Target, the mRNA interferase RelE/StbE from Candidatus Kentron sp. DK: MIESYLLTKPAAKFLNDIPSSKLRRQILDKIARLSRDPIPQGAKKVRCIKNREGYRVRQGPYRIIYEPDTETNRVIVHAIGHRKDIYR

Starting design, a 64-residue minibinder: MSEFERFLERGEELIEEYENTDDKEAMKVKLRALIKVGRRLAKDHADDDLFFVIMSWAIYYVRQ

The two are predicted to dock like this:
Amino acid sequence: MIESYLLTKPAAKFLNDIPSSKLRRQILDKIARLSRDPIPQGAKKVRCIKNREGYRVRQGPYRIIYEPDTETNRVIVHAIGHRKDIYR
Amino acid sequence: MSEFERFLERGEELIEEYENTDDKEAMKVKLRALIKVGRRLAKDHADDDLFFVIMSWAIYYVRQ
């Protein structure tokens, strides 16, 4: 059973840099729900670095790339970002 | 192989090398060059999820 989440350093940096506390809370709430339901309706299977299997969900214009890790009972969040902001 | 596919392979390679090197500053030079190419490719590939992950980590590492 997956009960918590782990943010990689890039994901945590993105969250810490969001100026809107409302938006940060919405993203964190979405991630917390993934801890209880790791593959919700609308999650898309994606390939990650090192040929790892993961999923993507959206929160408005933001993407959250993550993988369920049943060995540690966690959801590992690999990346969070706004499509336009991360490439500048 | 396409330029985009080569970018993805190079990006994964550089990220792994950065994680395993003692000389982070030398690798940041390579990662900055990768990011420059990636910014050009984003016009056509911004919605690709692996591209997104690679760019996220490369940008994070150069700012360390």
């Amino acid at each position: 059973m997956i009960e918590s989440y782990l943010l990689t350093k890039p994901a945590a940096k993105f969250l810490n840099d969001i100026p809107s506390s409302k938006l940060r809370r919405q993203i964190l709430d979405k991630i917390a729900r993934l801890s209880r339901d790791p593959i919700p309706q609308g999650a898309k299977k994606v390939r990650c670095i090192k040929n790892r299997e993961g999923y993507r969900v959206r929160q408005g214009p933001y993407r959250i790339i993550y993988e369920p890790d049943t060995e540690t009972n966690r959801v590992i969040v690999h990346a969070i970002g706004h499509r336009k902001d991360i490439y500048r | 192989m396409s330029e985009f596919e080569r970018f993805l392979e190079r990006g994964e390679e550089l990220i792994e090398e950065y994680e395993n090197t003692d000389d982070k500053e030398a690798m940041k030079v390579k990662l900055r060059a990768l990011i420059k190419v990636g910014r050009r490719l984003a016009k056509d590939h911004a919605d690709d999820d692996l591209f997104f992950v690679i760019m996220s980590w490369a940008i994070y590492y150069v700012r360390q």

The site spanned a strand surface of the target, including I49, R56, R63 and I65, flanked by helical stretches around P10 and Y87. The binder laid its third helix across this surface, with its first helix near the target's R47 and K50 and its second near Y87. All structures and binding outcomes here were predicted by computation, and none was measured. Substitutions refer to the binder, and each trial was made from and compared with the reference, the best design up to that point.

Trial 1 combined D to N at position 48, L to M at 50, F to Y at 51 and F to L at 52, and ranked far worse. In the third helix, L50 had rested on target C48 and I49, F51 on target Y87, and F52 on a broad patch including target R63, I65 and I86. The variant could not be placed reliably, so its contacts offered no explanation.

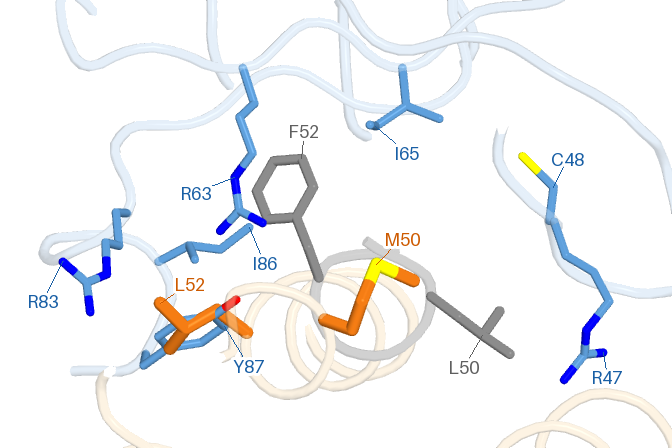
F to L at 52 and L to M at 50 near target C48, R63 and I65, with the variant laid onto the earlier pose, old side chains gray, new ones orange and target residues blue. Dashes in these pictures mark polar contacts in a single prediction; the text goes by what most predictions agree on, which may be fewer bonds.

Trial 2 ranked worse with E to I at position 12, E to Q at 19, L to D at 50 and I to M at 59. The first helix lost its salt bridges to target R47 and K50. D50 hydrogen-bonded to the backbone of target R47 and C48 but left I49, while M59 reached target I86. The gains may not have repaid the lost charge pairs and nonpolar contact.

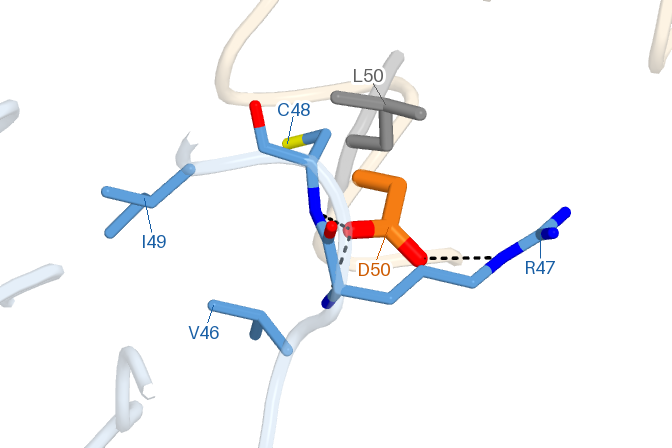
L to D at 50, with target R47, C48 and I49.

Trial 3, E to D at position 19, D to Q at 49 and I to L at 59, ranked worse. The shorter D19 no longer reached target K50. Q49, early in the third helix, kept the packing of D49 but, being neutral, lost the salt bridges to target R56 and R63, a plausible cost. Position 59 still only grazed target I86.

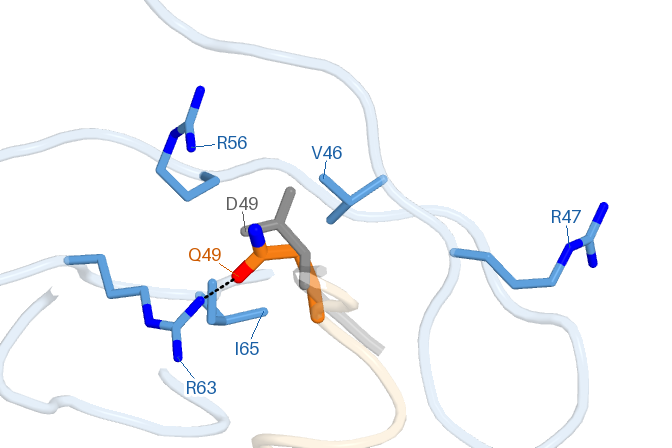
D to Q at 49, with target V46, R56 and R63.

Trial 4 made E to I at position 12, D to K at 47 and Y to M at 60, and ranked worse. The loop residue D47 had paired with target R83, whereas K47, positive like that arginine, held no steady contact. Neither did I12. M60 kept target P10 and gained A79 but left K9 and K13, and the binder shifted.

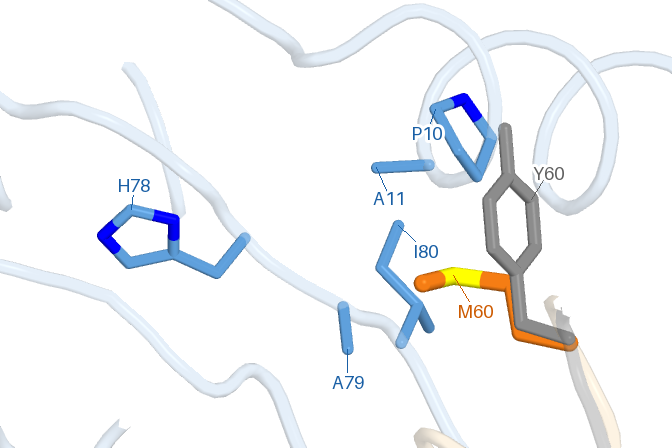
Y to M at 60 near target P10 and A79, with the old binder laid onto the new pose.

Trial 5, M to R at position 55, ranked better and became the reference. M55, in the third helix, had lain against target Y87. The long, polar arginine instead hydrogen-bonded to the backbone of target R88, and binder I59 also settled against R88. Securing this end of the target may explain the gain.

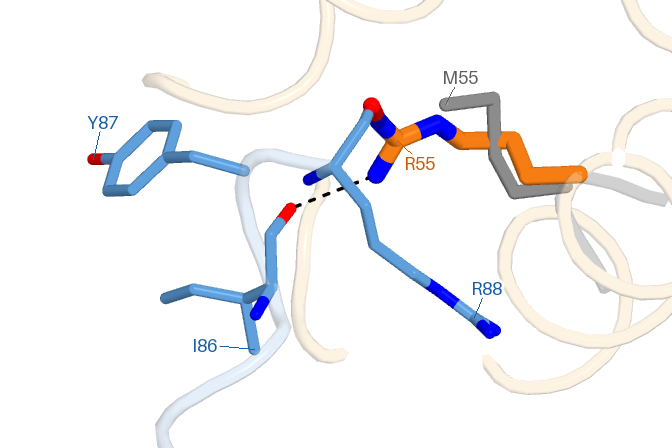
M to R at 55, with target I86, Y87 and R88.

Trial 6, S to I at position 56, ranked far worse. The small serine of the third helix had only brushed target P10, A79 and R88. No dependable pose emerged with isoleucine, so crowding in this arrangement was only a possible cause.

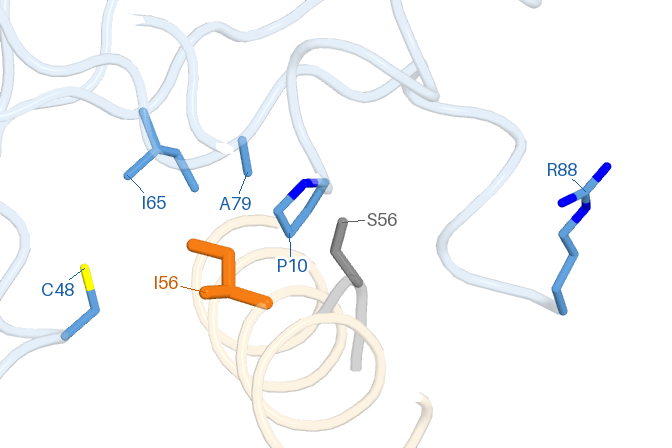
S to I at 56, with target P10, A79 and R88.

Trial 7 joined F to M at position 51, S to I at 56 and W to Y at 57, and ranked far worse. Position 51 had no steady contact before or after. I56 met target A79, while Y57 kept target P10 and the hydrogen bond to the H78 backbone but gave up T8 and I49. Binder R55 now sat close to the like charge of target R88, which may have been unfavorable.

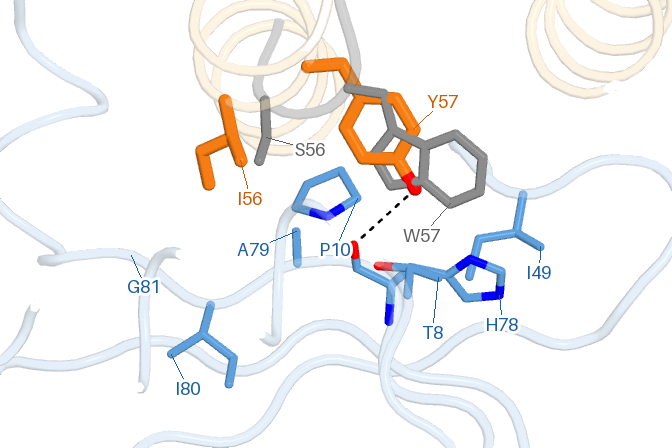
W to Y at 57 and S to I at 56, with target P10, I49, H78 and A79.

Trial 8 ranked far worse after E to M at position 12, E to M at 16 and F to L at 52. The pose shifted, with M12 landing on target C48 and I49 and M16 on target H78. L52 left target I65, A79 and I80 for H82, R83 and I86. As in trial 1, the shorter, branched leucine may have filled the phenylalanine's place poorly, though it was never tested alone.

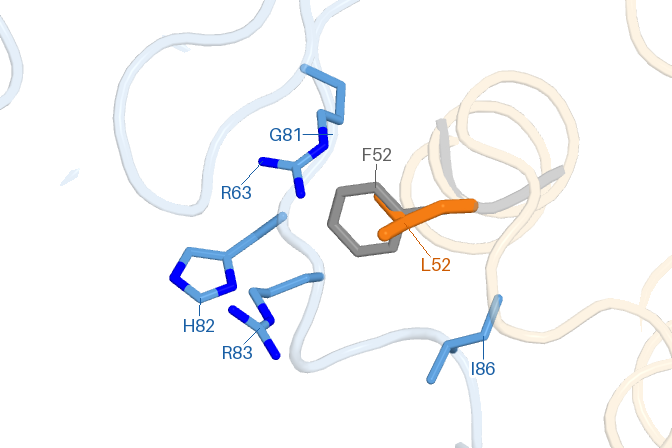
F to L at 52 near target R63, H82 and I86, with the old binder laid onto the new pose.

Trial 9 made R to M at position 55, S to I at 56 and W to Y at 57, and ranked better, becoming the reference. M55 gave up the hydrogen bond to target R88 and lay on I86. I56 nestled against target F14 and A79, and Y57 touched target P10, I49 and H78, hydrogen-bonding to H78. This variant differed from trial 7 only in having F51 and M55, suggesting that I56 and Y57 depended on their neighbors, perhaps on the absence of R55.

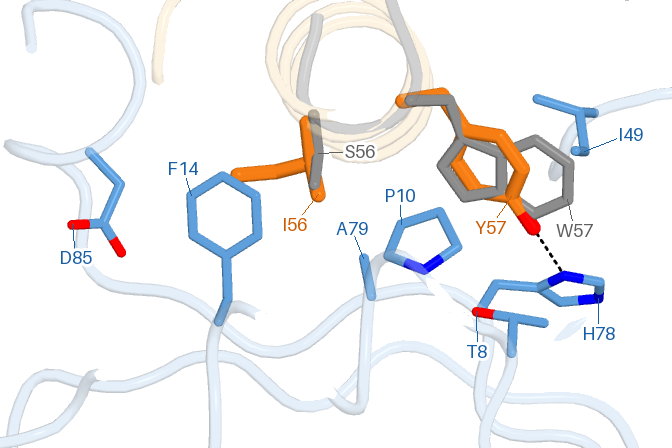
W to Y at 57 and S to I at 56, with target P10, F14, H78 and A79.

Trial 10, D to K at position 49, F to D at 52 and V to L at 53, ranked far worse. D49 had paired with target K44, R56 and R63, but a lysine, likely repelled by that cluster, made no steady contact. In a different pose, D52 took up R56 and R63 while abandoning target I65, and L53 kept target C48 but lost I49 and I65. Moving the acid a turn along the helix apparently did not replace the original arrangement.

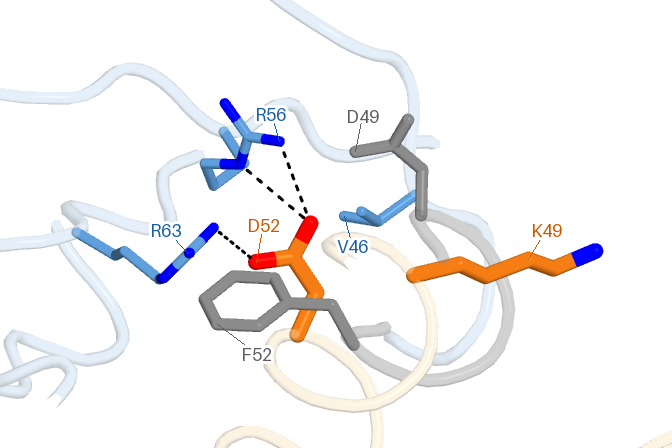
F to D at 52 and D to K at 49 near target V46, R56 and R63, with the old binder laid onto the new pose.

Trial 11, D to N at position 48, ranked about the same and was not kept. Both side chains only skimmed target R63 from the loop, so this charge seemed dispensable.

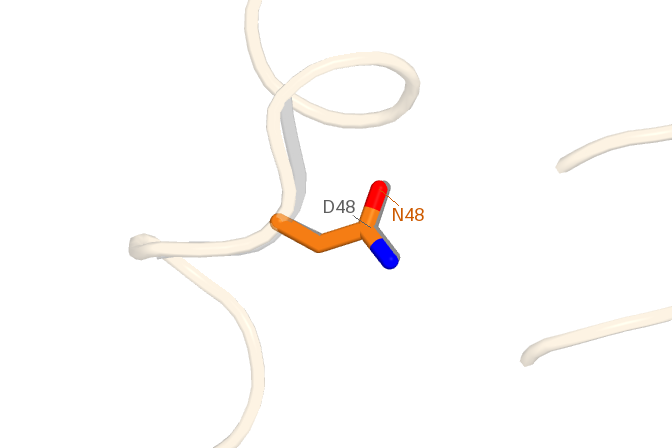
D to N at 48, with no target residue close enough to draw.

Trial 12 brought together R to L at position 39, D to W at 49 and F to S at 52, and ranked far worse. R39, in the second helix, had hydrogen-bonded to the backbone of target I86 and R88, which a leucine side chain cannot do. The acid facing the target's basic cluster and the ring on target I65 were also gone. With no trustworthy pose, these losses could not be separated.

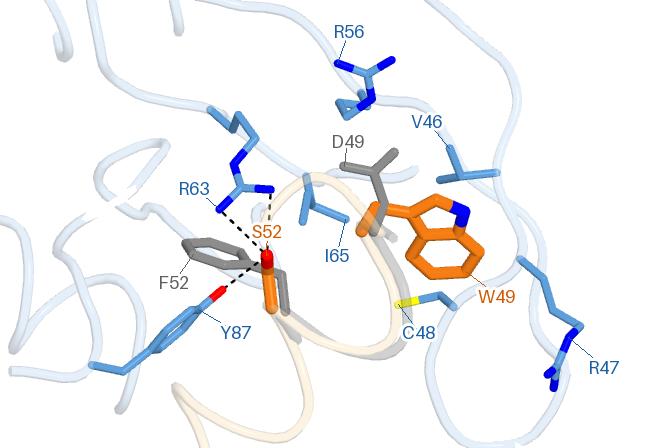
D to W at 49 and F to S at 52, with target R56, R63 and I65.

Trial 13 ranked far worse with L to R at position 8, E to D at 19, A to K at 42 and I to Y at 56. R8 put a positive charge beside target R47, D19 lost target K50, and K42 stayed on target Y87. Y56 spread over more of the target than isoleucine had, hydrogen-bonding to the backbone of P10 and I80. Charge repulsion or the ring's bulk may have outweighed those contacts.

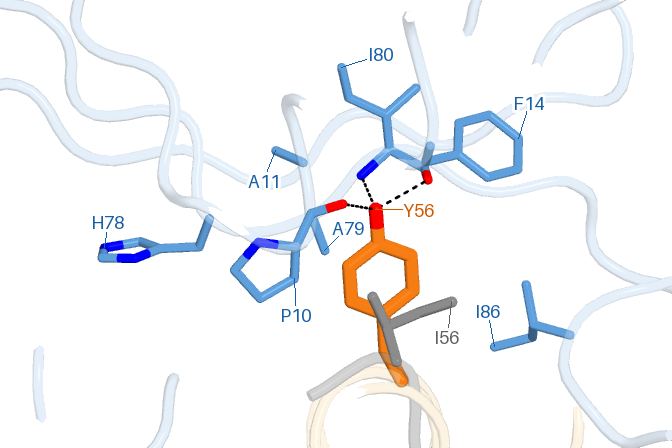
I to Y at 56, with target P10, F14, A79 and I80.

Trial 14, E to W at position 19, D to E at 49 and M to W at 55, ranked far worse. W19 lost the salt bridge to target K50. The longer E49 still paired with target K44 and R56 but missed R63, so reach may have mattered as well as charge. W55 remained on target I86, while binder R39 lost its hold on I86 and Y87.

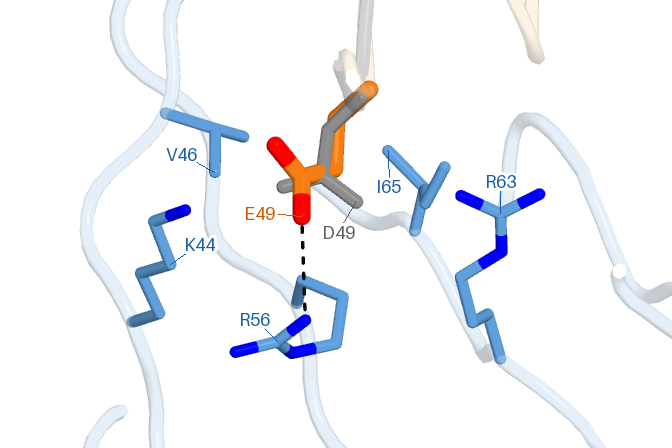
D to E at 49, with target K44, R56 and R63.

Trial 15, I to S at position 56, ranked worse. Serine lost target F14 and only grazed P10 and A79. This isolated a benefit of isoleucine alongside binder M55 and Y57, probably from filling a nonpolar space, although the same residue had fared badly beside binder R55 in trials 6 and 7.

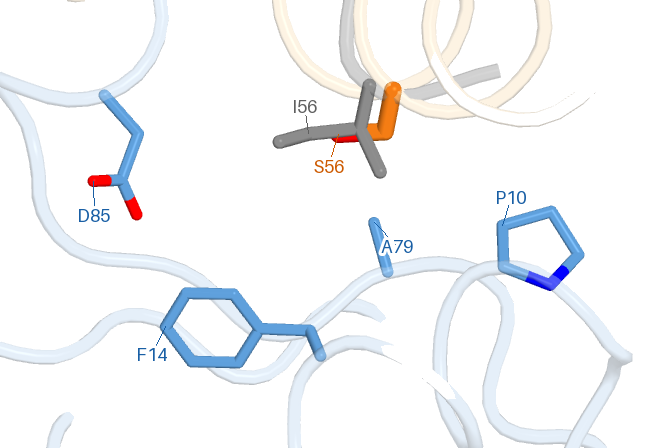
I to S at 56, with target P10, F14 and A79.

Trial 16, E to L at position 12, ranked level with the reference and was not retained. The first helix traded a hydrogen bond to the backbone of target K50 for nonpolar contact with target I49, apparently an even exchange.

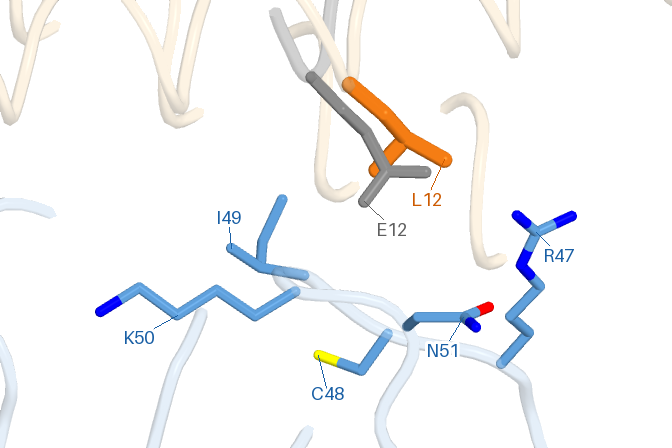
E to L at 12, with target I49, K50 and N51.

Trial 17 combined F to L at position 4, E to L at 12, F to M at 51 and F to M at 52, and ranked better, making it the reference. Position 4 stayed clear of the target. L12 lay on target I49 and N51, while binder I15 gained I49 and binder E9 paired with target R47. M51 kept target I86, and the flexible M52 kept target R63, I65, G81 and H82 but released I86. No substitution could be credited alone, and L12 by itself had made no difference.

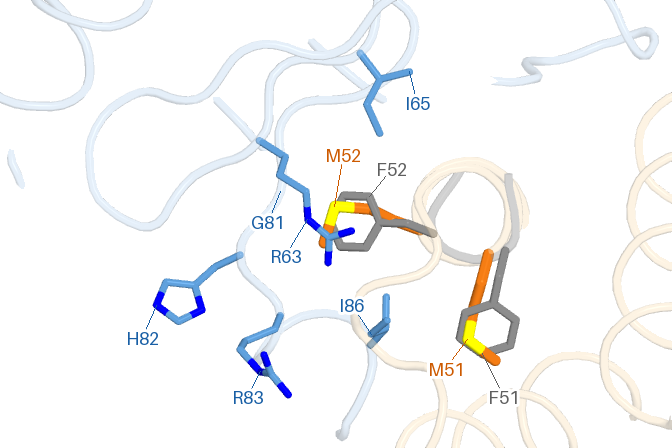
F to M at 52 and at 51, with target R63, I65, H82 and I86.

Trial 18 made E to L at position 9, I to A at 15, A to L at 42 and M to F at 55, and ranked far worse. The first helix lost both the salt bridge to target R47 and the contact of position 15 with target I49, which may have loosened that flank. L42 kept target Y87 but lost I86, on which F55 still rested.

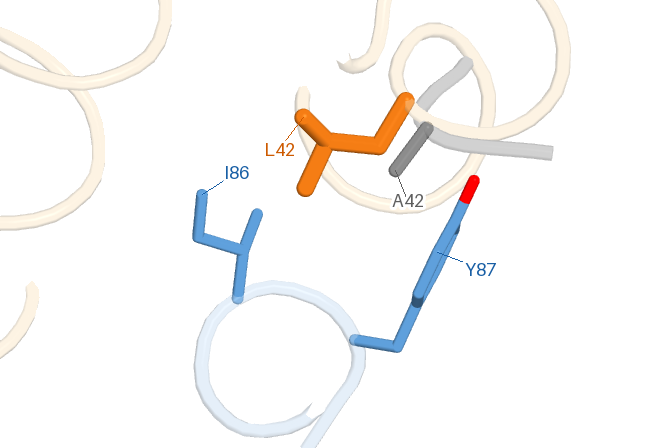
A to L at 42, with target I86 and Y87.

The best design overall came from trial 17. It ranked far better than the start and had a confidently predicted interface, with L4, L12, M51, M52, I56 and Y57 as its net changes.

Final design: MSELERFLERGLELIEEYENTDDKEAMKVKLRALIKVGRRLAKDHADDDLMMVIMIYAIYYVRQ

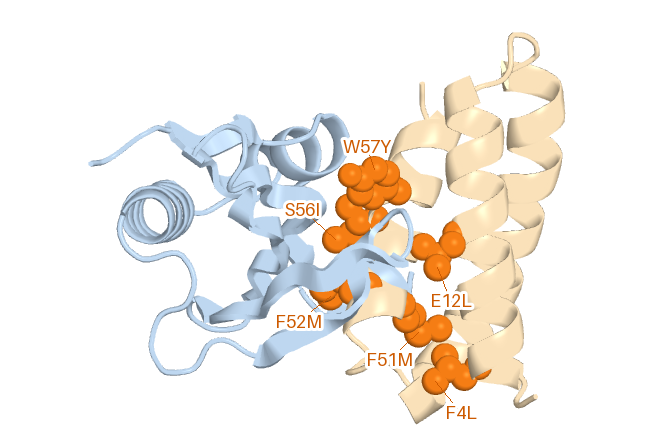
The whole final complex, with the target pale blue, the binder pale orange and side chains that differ from the start as orange spheres.

The predictions favored a largely nonpolar third helix anchored by acidic residues. Binder D49 faced target K44, R56 and R63, and binder D47 faced target R83. Position 52 suited phenylalanine or methionine over target R63 and I65, with V53 beside it on target I49 and I65. Binder I56 against target F14 and A79 was favored in company with M55 on target I86 and Y57 on target P10 and H78. At the edges, binder E9 paired with target R47, L12 and I15 covered target I49, R39 held the backbone of target R88, and Y60 lay along target K9, P10 and K13.

The predictions disfavored designs that replaced D49, put positive charges beside the target's basic residues, placed leucine or a small polar residue at 52, or put an aromatic ring at 55 or 56, though all these changes came bundled with others. They also disfavored I56 together with R55, even though each had helped in another setting.